# Varying a nanobody against a Sphingomonadaceae monooxygenase

The target is an antibiotic biosynthesis monooxygenase from Sphingomonadaceae, possibly a single domain of it.

Target sequence: MISLMSVHTVAPGREEEYVAIQRMLWAKTWELEPETVRYEHYRATKPGQFVSILTFKDLAAFLEHQIADYHDDVAWDGLFIEHELQWIDPIPGAHTLAQSEIPPLPADIDEKRKVYADMLPSERPQWWGPILAHKEALA

Starting nanobody, numbered sequentially like the target: QVQLVESGGGLVQVGGSLRLSCVVSGSTSGPLSLGWYRQAPGKRREMVADIFFRGFLNYAGSVKGRFTISRDNAKKTSYLQMNNVKPEDTGVYYCRLQQFGSYWGQGTQVTVSS

A model of the two together, with the target as the first chain:
């Protein structure tokens, strides 16, 4: 599994445009990408702030999503006043999804996919280690 | 671990030009999603220019056509070219890395003399 959380703060007056984009991306993703596990968009309480939760079965599914050409037609210019993306991992014992795994890149990976593979860290954050070890010991 | 260091700030005359640099150090990967923000005295920090992971550009309306953001991924560096500066461009300019959470530099002062 590979899970990400995005937080977008949209420019004042452009919220409906953002929602239209997110509805299109949602529809295309679920229609075209069967390895999608979670792909949901939320409005937050802060004005103009939106949150999305994305989960893909594996690295290949994540990369297929990133290279999908329906992203190329989206007018992103001037839409955000702030944005952030994080890799997130299920907490052992407090989630139904499997832990995130990012295998080594295939030796024959093409350049387009390779660029997007670099959106993910090659290693788990060190501070996650005690949490994972504790859960495994309890299981 | 990840550190951002801005440089190139200083005093510039109205209508002049200045180039800011932001060097990212520490463990990072691939193309950098980088932004420049500024804070004038007594005001909130505001976005100035942004370059997303996918490479598309985003500018505040107040700087569009005058400022240019760019990046050199091999050098882990972002640049902000400031042209035709105005008094309202005075402030502390911060670099931000928008991957894996959010990281900020210490800021560099730009002062536009009238």
């Amino acid at each position: 599994m590979i899970s990400l959380m995005s937080v977008h703060t949209v420019a004042p007056g452009r919220e409906e445009e953002y929602v239209a984009i997110q509805r299109m991306l949602w529809a295309k993703t679920w229609e075209l990408e069967p390895e999608t596990v979670r792909y949901e968009h939320y409005r937050a309480t802060k004005p103009g702030q939106f949150v999305s939760i994305l989960t893909f079965k594996d690295l290949a599914a994540f990369l297929e999503h990133q290279i999908a050409d329906y992203h190329d037609d989206v007018a992103w210019d001037g839409l955000f006043i702030e944005h952030e993306l994080q890799w997130i991992d299920p907490i052992p014992g407090a989630h139904t999804l499997a832990q995130s795994e990012i295998p080594p890149l295939p030796a024959d990976i093409d350049e387009k996919r390779k660029v997007y593979a670099d959106m993910l860290p090659s290693e788990r954050p060190q501070w996650w280690g005690p949490i994972l070890a504790h859960k495994e010991a309890l299981a | 671990q990840v550190q951002l260091v801005e440089s190139g700030g200083g005093l510039v005359q109205v209508g002049g030009s200045l180039r800011l640099s932001c060097v990212v150090s520490g463990s990072t990967s691939g193309p950098l999603s980088l932004g420049w923000y500024r804070q004038a005295p007594g005001k909130r920090r505001e976005m100035v220019a942004d370059i997303f992971f996918r490479g598309f550009l985003n500018y505040a309306g107040s700087v569009k056509g005058r400022f240019t953001i760019s990046r050199d991924n091999a050098k882990k560096t972002s640049y902000l070219q400031m042209n035709n500066v105005k008094p309202e461009d005075t402030g502390v300019y911060y670099c931000r890395l928008q991957q894996f959470g959010s990281y900020w530099g210490q800021g560099t002062q730009v002062t536009v003399s009238s």

Every structure and binding outcome here was predicted by computation, and none was measured.

## 1. Position 96

Mutating R to F at position 96, in CDR3, was expected to reduce affinity relative to the starting design, which remained the template. R96 had formed salt bridges with the target's E82 and E84, and the variant could not be placed reliably. A neutral ring probably made a poor partner for two carboxylates.

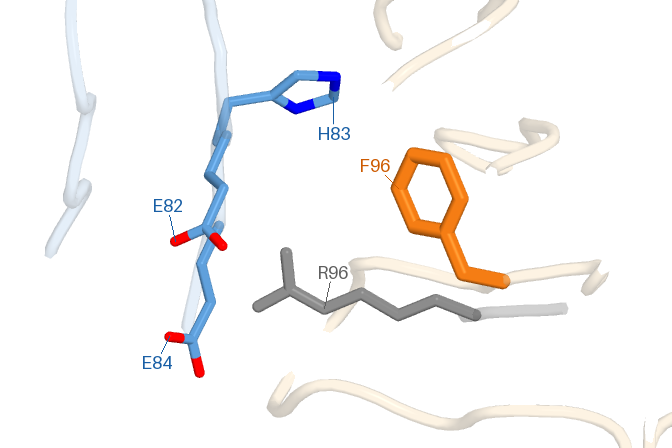
R to F at position 96 near target E82, H83 and E84, with the old side chain gray, the new one orange and target residues blue. Only one of the repeated predictions is pictured each time, with dashes for its possible hydrogen bonds; the text follows the consensus of the predictions, so the two can differ.

## 2. Position 50

D to S at position 50, in CDR2, was also expected to reduce affinity and was dropped. D50 had rested against the target's H83 and hydrogen-bonded to it. Serine can form hydrogen bonds too, but may have been too small to support the histidine. No dependable complex emerged to check this.

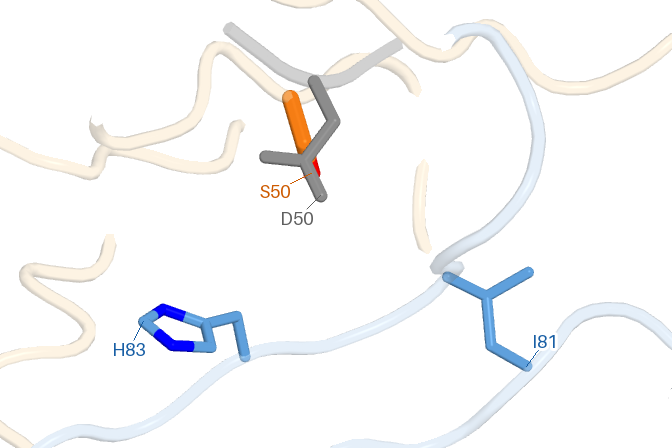
D to S at position 50, with target I81 and H83.

## 3. Position 100

With F to R at position 100, in CDR3, expected affinity fell, so the template stood. F100 had shared a backbone hydrogen bond with the target's L85 and lain against M119, L120 and P121. The variant's placement was uncertain, but a charged side chain plausibly suited this hydrophobic patch poorly.

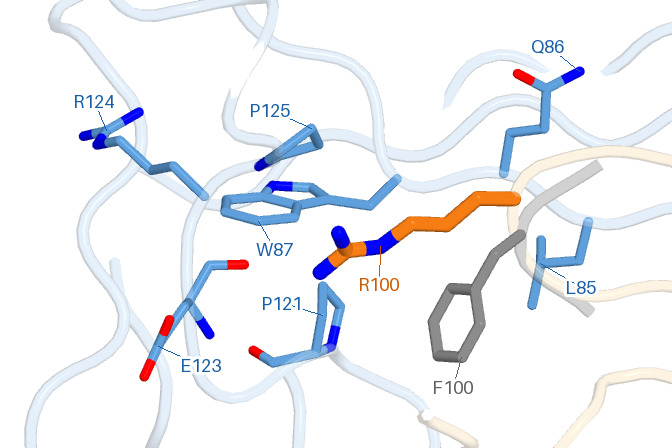
F to R at position 100, overlaid on the template's pose, with target L85, Q86, W87, P121 and neighbors.

## 4. Position 54

R to Y at position 54, in CDR2, lowered expected affinity and was discarded. R54 had hydrogen-bonded to the target's Y116 and to both the backbone and side chain of Q66, while leaning on H71 and Y116. The variant had no trustworthy binding mode, perhaps because one hydroxyl could not replace arginine's several donors.

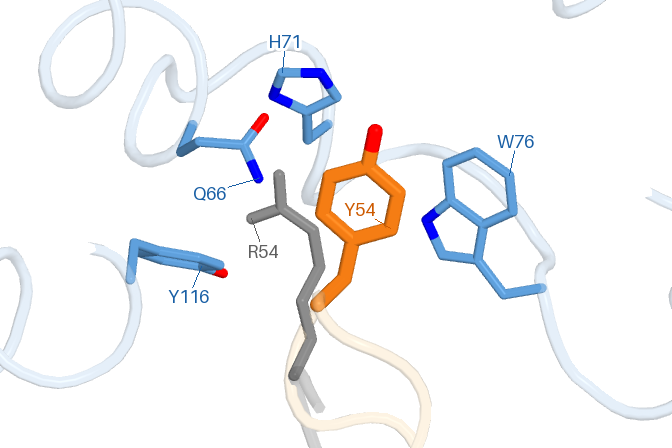
R to Y at position 54, with target Q66, H71, W76 and Y116.

## 5. Positions 58 and 96

Together, N to D at position 58 and R to Y at position 96 were expected to reduce affinity, and neither was kept. N58, in CDR2, had hydrogen-bonded to the target backbone at G78 and F80. Aspartate lacks its amide donor, and tyrosine cannot make R96's salt bridges. Either loss could explain why the complex became uncertain.

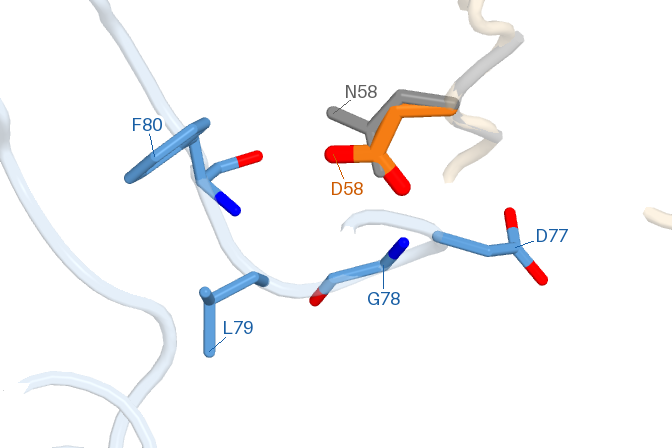
N to D at position 58, overlaid on the template's pose, with target D77, G78, L79 and F80.

## 6. Positions 54 and 56

The variant with R to A at position 54 and F to W at position 56 had lower expected affinity and was set aside. Alanine removed the side chain that had linked the target's Q66 and Y116, while tryptophan enlarged the CDR2 ring lying against target W76. No convincing arrangement was found, and the two effects could not be separated.

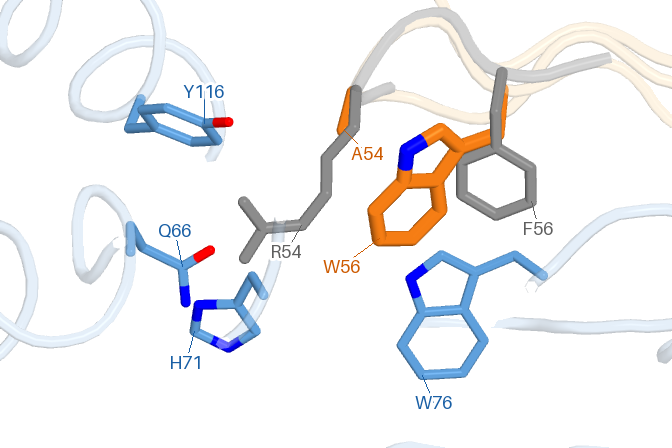
R to A at position 54 and F to W at position 56, overlaid on the template's pose, with target Q66, H71, W76 and Y116.

## 7. Positions 53 and 54

Combining F to I at position 53 with R to A at position 54 was expected to reduce affinity, leaving the template unchanged. F53, in CDR2, had covered the target's V115, Y116, D118 and M119. Isoleucine offers less surface, but losing R54 might alone have accounted for the unresolved binding mode.

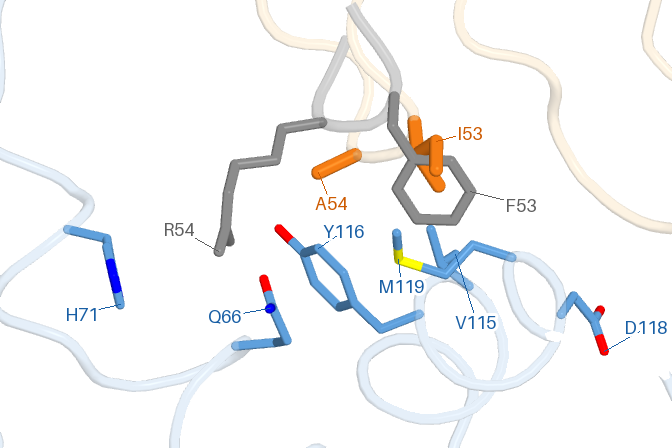
F to I at position 53 and R to A at position 54, with target Q66, H71, V115, Y116, D118 and M119.

## 8. Position 100

F to Y at position 100 left expected affinity about the same and was not adopted. The ring still met the target's M119, L120 and P121. A hydrogen bond to the backbone of target D118 appeared, while the one to L85 disappeared, so the gain and loss may have cancelled.

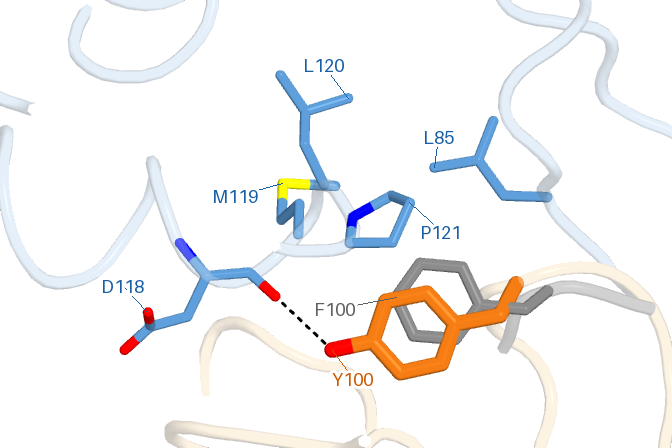
F to Y at position 100, with target L85, D118, M119, L120 and P121.

## 9. Positions 50 and 56

Expected affinity dropped with D to N at position 50 and F to E at position 56, and both were discarded. The first altered a hydrogen-bonding partner of the target's H83. The second put a negative charge by target W76, near the acidic D77, where it may have been repelled. The complex was too uncertain to single out either mutation.

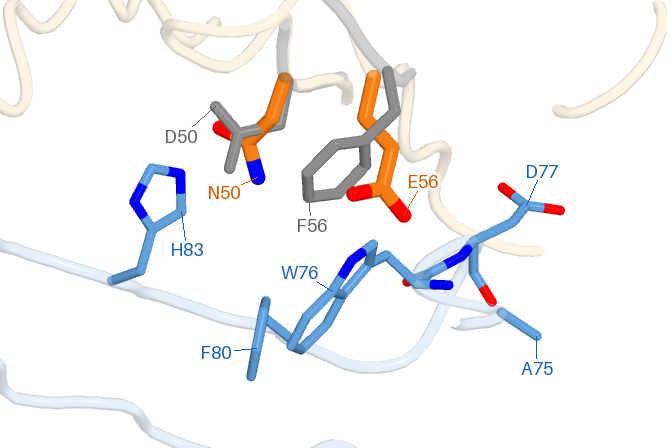
D to N at position 50 and F to E at position 56, overlaid on the template's pose, with target A75, W76, D77, F80 and H83.

## 10. Position 58

N to Q at position 58 was expected to reduce affinity, so asparagine stayed. Glutamine kept the amide but added a methylene, and the variant found no reliable position on the target. The hydrogen bonds to the backbone of target G78 and F80 probably depended on the shorter reach.

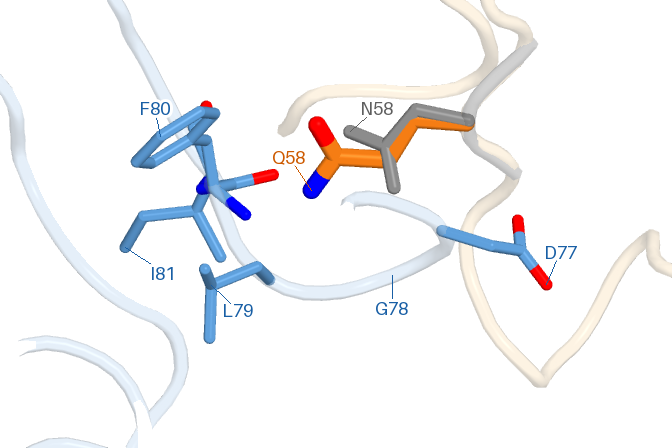
N to Q at position 58, overlaid on the template's pose, with target D77 through I81.

## 11. Positions 30 and 56

G to P at position 30 with F to N at position 56 made little difference to expected affinity, and the template was retained. Like the glycine, P30 in CDR1 only grazed the target's D118. N56 still touched target W76, suggesting that a ring was not essential there.

Nearby contacts shifted. Binder F53 traded target Y116 and D118 for L85, and binder P31 left V115. Meanwhile, R54 gained a hydrogen bond to target H71, and F100 reached target W87.

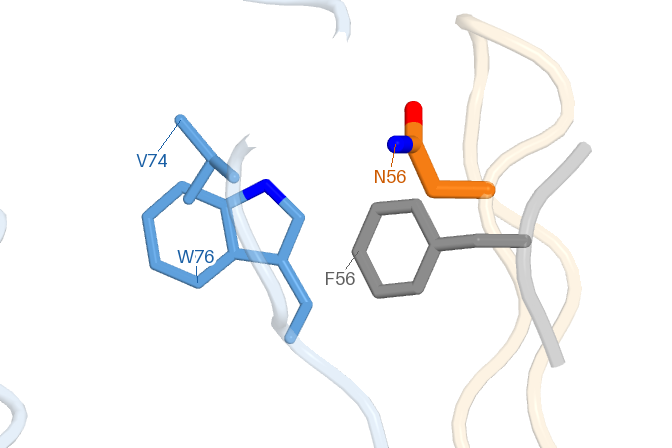
F to N at position 56, with target V74 and W76.

## 12. Position 52

F to M at position 52, in CDR2, was expected to enhance affinity, and this variant became the template. M52 kept phenylalanine's contacts with the target's F80 and H83 and added W76. Its flexible chain may have fitted among these rings better than another rigid ring had. The predicted gain came despite a lost salt bridge between framework K64 and target D77.

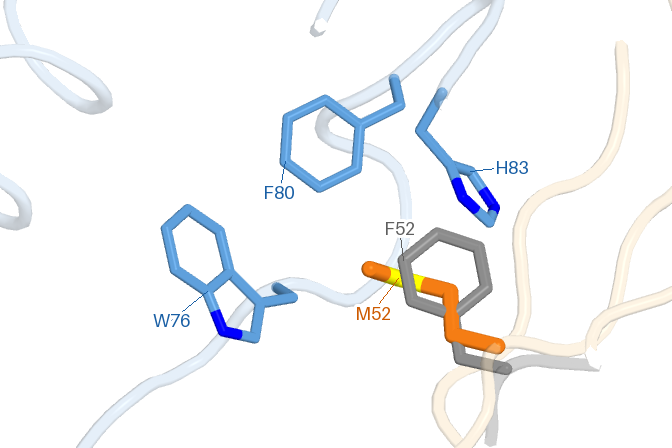
F to M at position 52, with target W76, F80 and H83.

## 13. Positions 28 and 50

Expected affinity rose with T to S at position 28 and D to T at position 50, and both joined M52 in the template. T28, in CDR1, had made no lasting contact, whereas S28 hydrogen-bonded to the backbone of the target's M119. T50 kept the hydrogen bond to target H83 and also pressed against it, which D50 had not done in the latest template. Threonine's methyl may have supplied bulk that serine lacked, although neither mutation was tested alone.

Elsewhere, framework Y37 gained a hydrogen bond to target E82, and F100 touched target Q86. Binder Q98 moved its hydrogen bond from the side chain of H83 to its backbone, and M52 lost contact with W76.

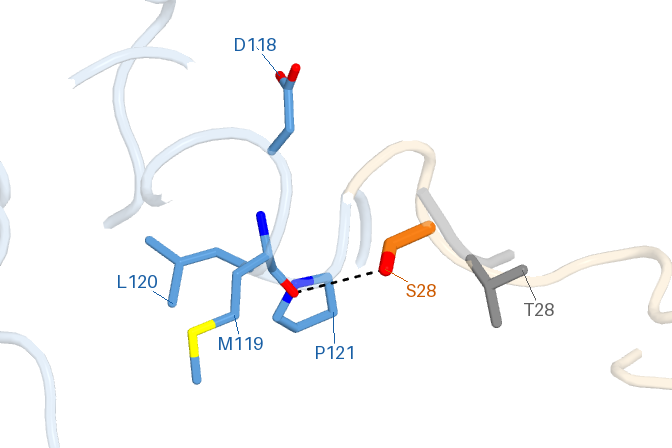
T to S at position 28, with target D118, M119, L120 and P121.

## 14. Position 100

F to L at position 100 was expected to reduce affinity and was not carried forward. Leucine preserved the backbone bond to the target's L85 and the contacts with L120 and P121, but lost Q86, W87 and M119. New hydrogen bonds from binder S29 to target D118, and between the backbones of binder G101 and target L85, apparently did not compensate. The patch seemed to need an aromatic ring's breadth as well as hydrophobicity.

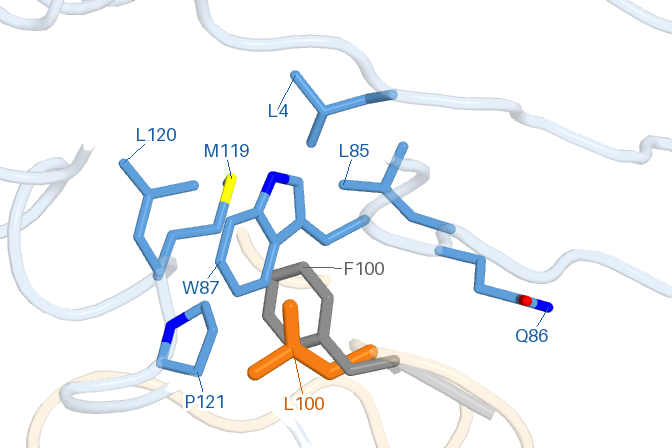
F to L at position 100, with target L4, L85, Q86, W87, M119, L120 and P121.

## 15. Position 32

L to H at position 32, in CDR1, was expected to enhance affinity and entered the template. Neither residue touched the target consistently, so direct contacts did not explain the result. The effect may have been indirect: binder M52 regained target W76, Q98 recovered its hydrogen bond to the H83 side chain, and G101 formed a backbone bond with L85, while F100 lost Q86.

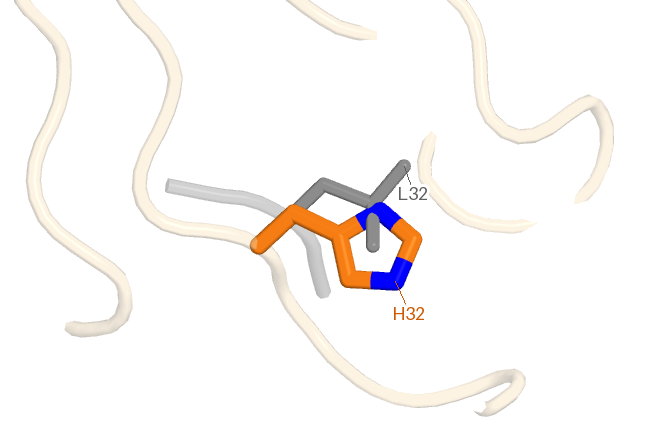
L to H at position 32, with no target residue close enough to be drawn.

## The best design

The best design carried S28, H32, T50 and M52. Its predicted binding was far better than that of the starting nanobody, though confidence in the modelled interface was only moderate.

Final sequence: QVQLVESGGGLVQVGGSLRLSCVVSGSSSGPHSLGWYRQAPGKRREMVATIMFRGFLNYAGSVKGRFTISRDNAKKTSYLQMNNVKPEDTGVYYCRLQQFGSYWGQGTQVTVSS

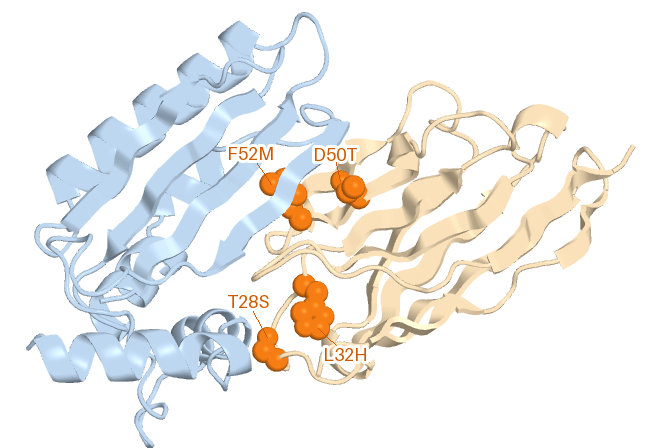
The final complex, with the target pale blue, the binder pale orange and side chains that differ from the start as orange spheres.

## What the predictions favor

Along the target strand from I81 to W87, the predictions favored arginine at binder position 96, facing E82 and E84, and backbone hydrogen bonds from Q98, F100 and G101 to L85. Position 100 suited an aromatic ring, F or Y, against target M119, L120 and P121.

Around target W76, F80 and H83, they favored a flexible, hydrophobic methionine at binder position 52. R54 supplied hydrogen bonds to target Q66, H71 and Y116, with F53 alongside against Y116 and M119, and the short amide of N58 matched the target backbone from G78 to F80. The small hydroxyl side chains of S28 and T50 were favored as a pair, and H32 was favored without a direct contact.

The substitutions to avoid, by these predictions, were an aromatic ring at position 96, serine at 50, tyrosine at 54, glutamine at 58, and arginine or leucine at 100. Every variant that replaced R54, N58 or R96 was expected to reduce affinity.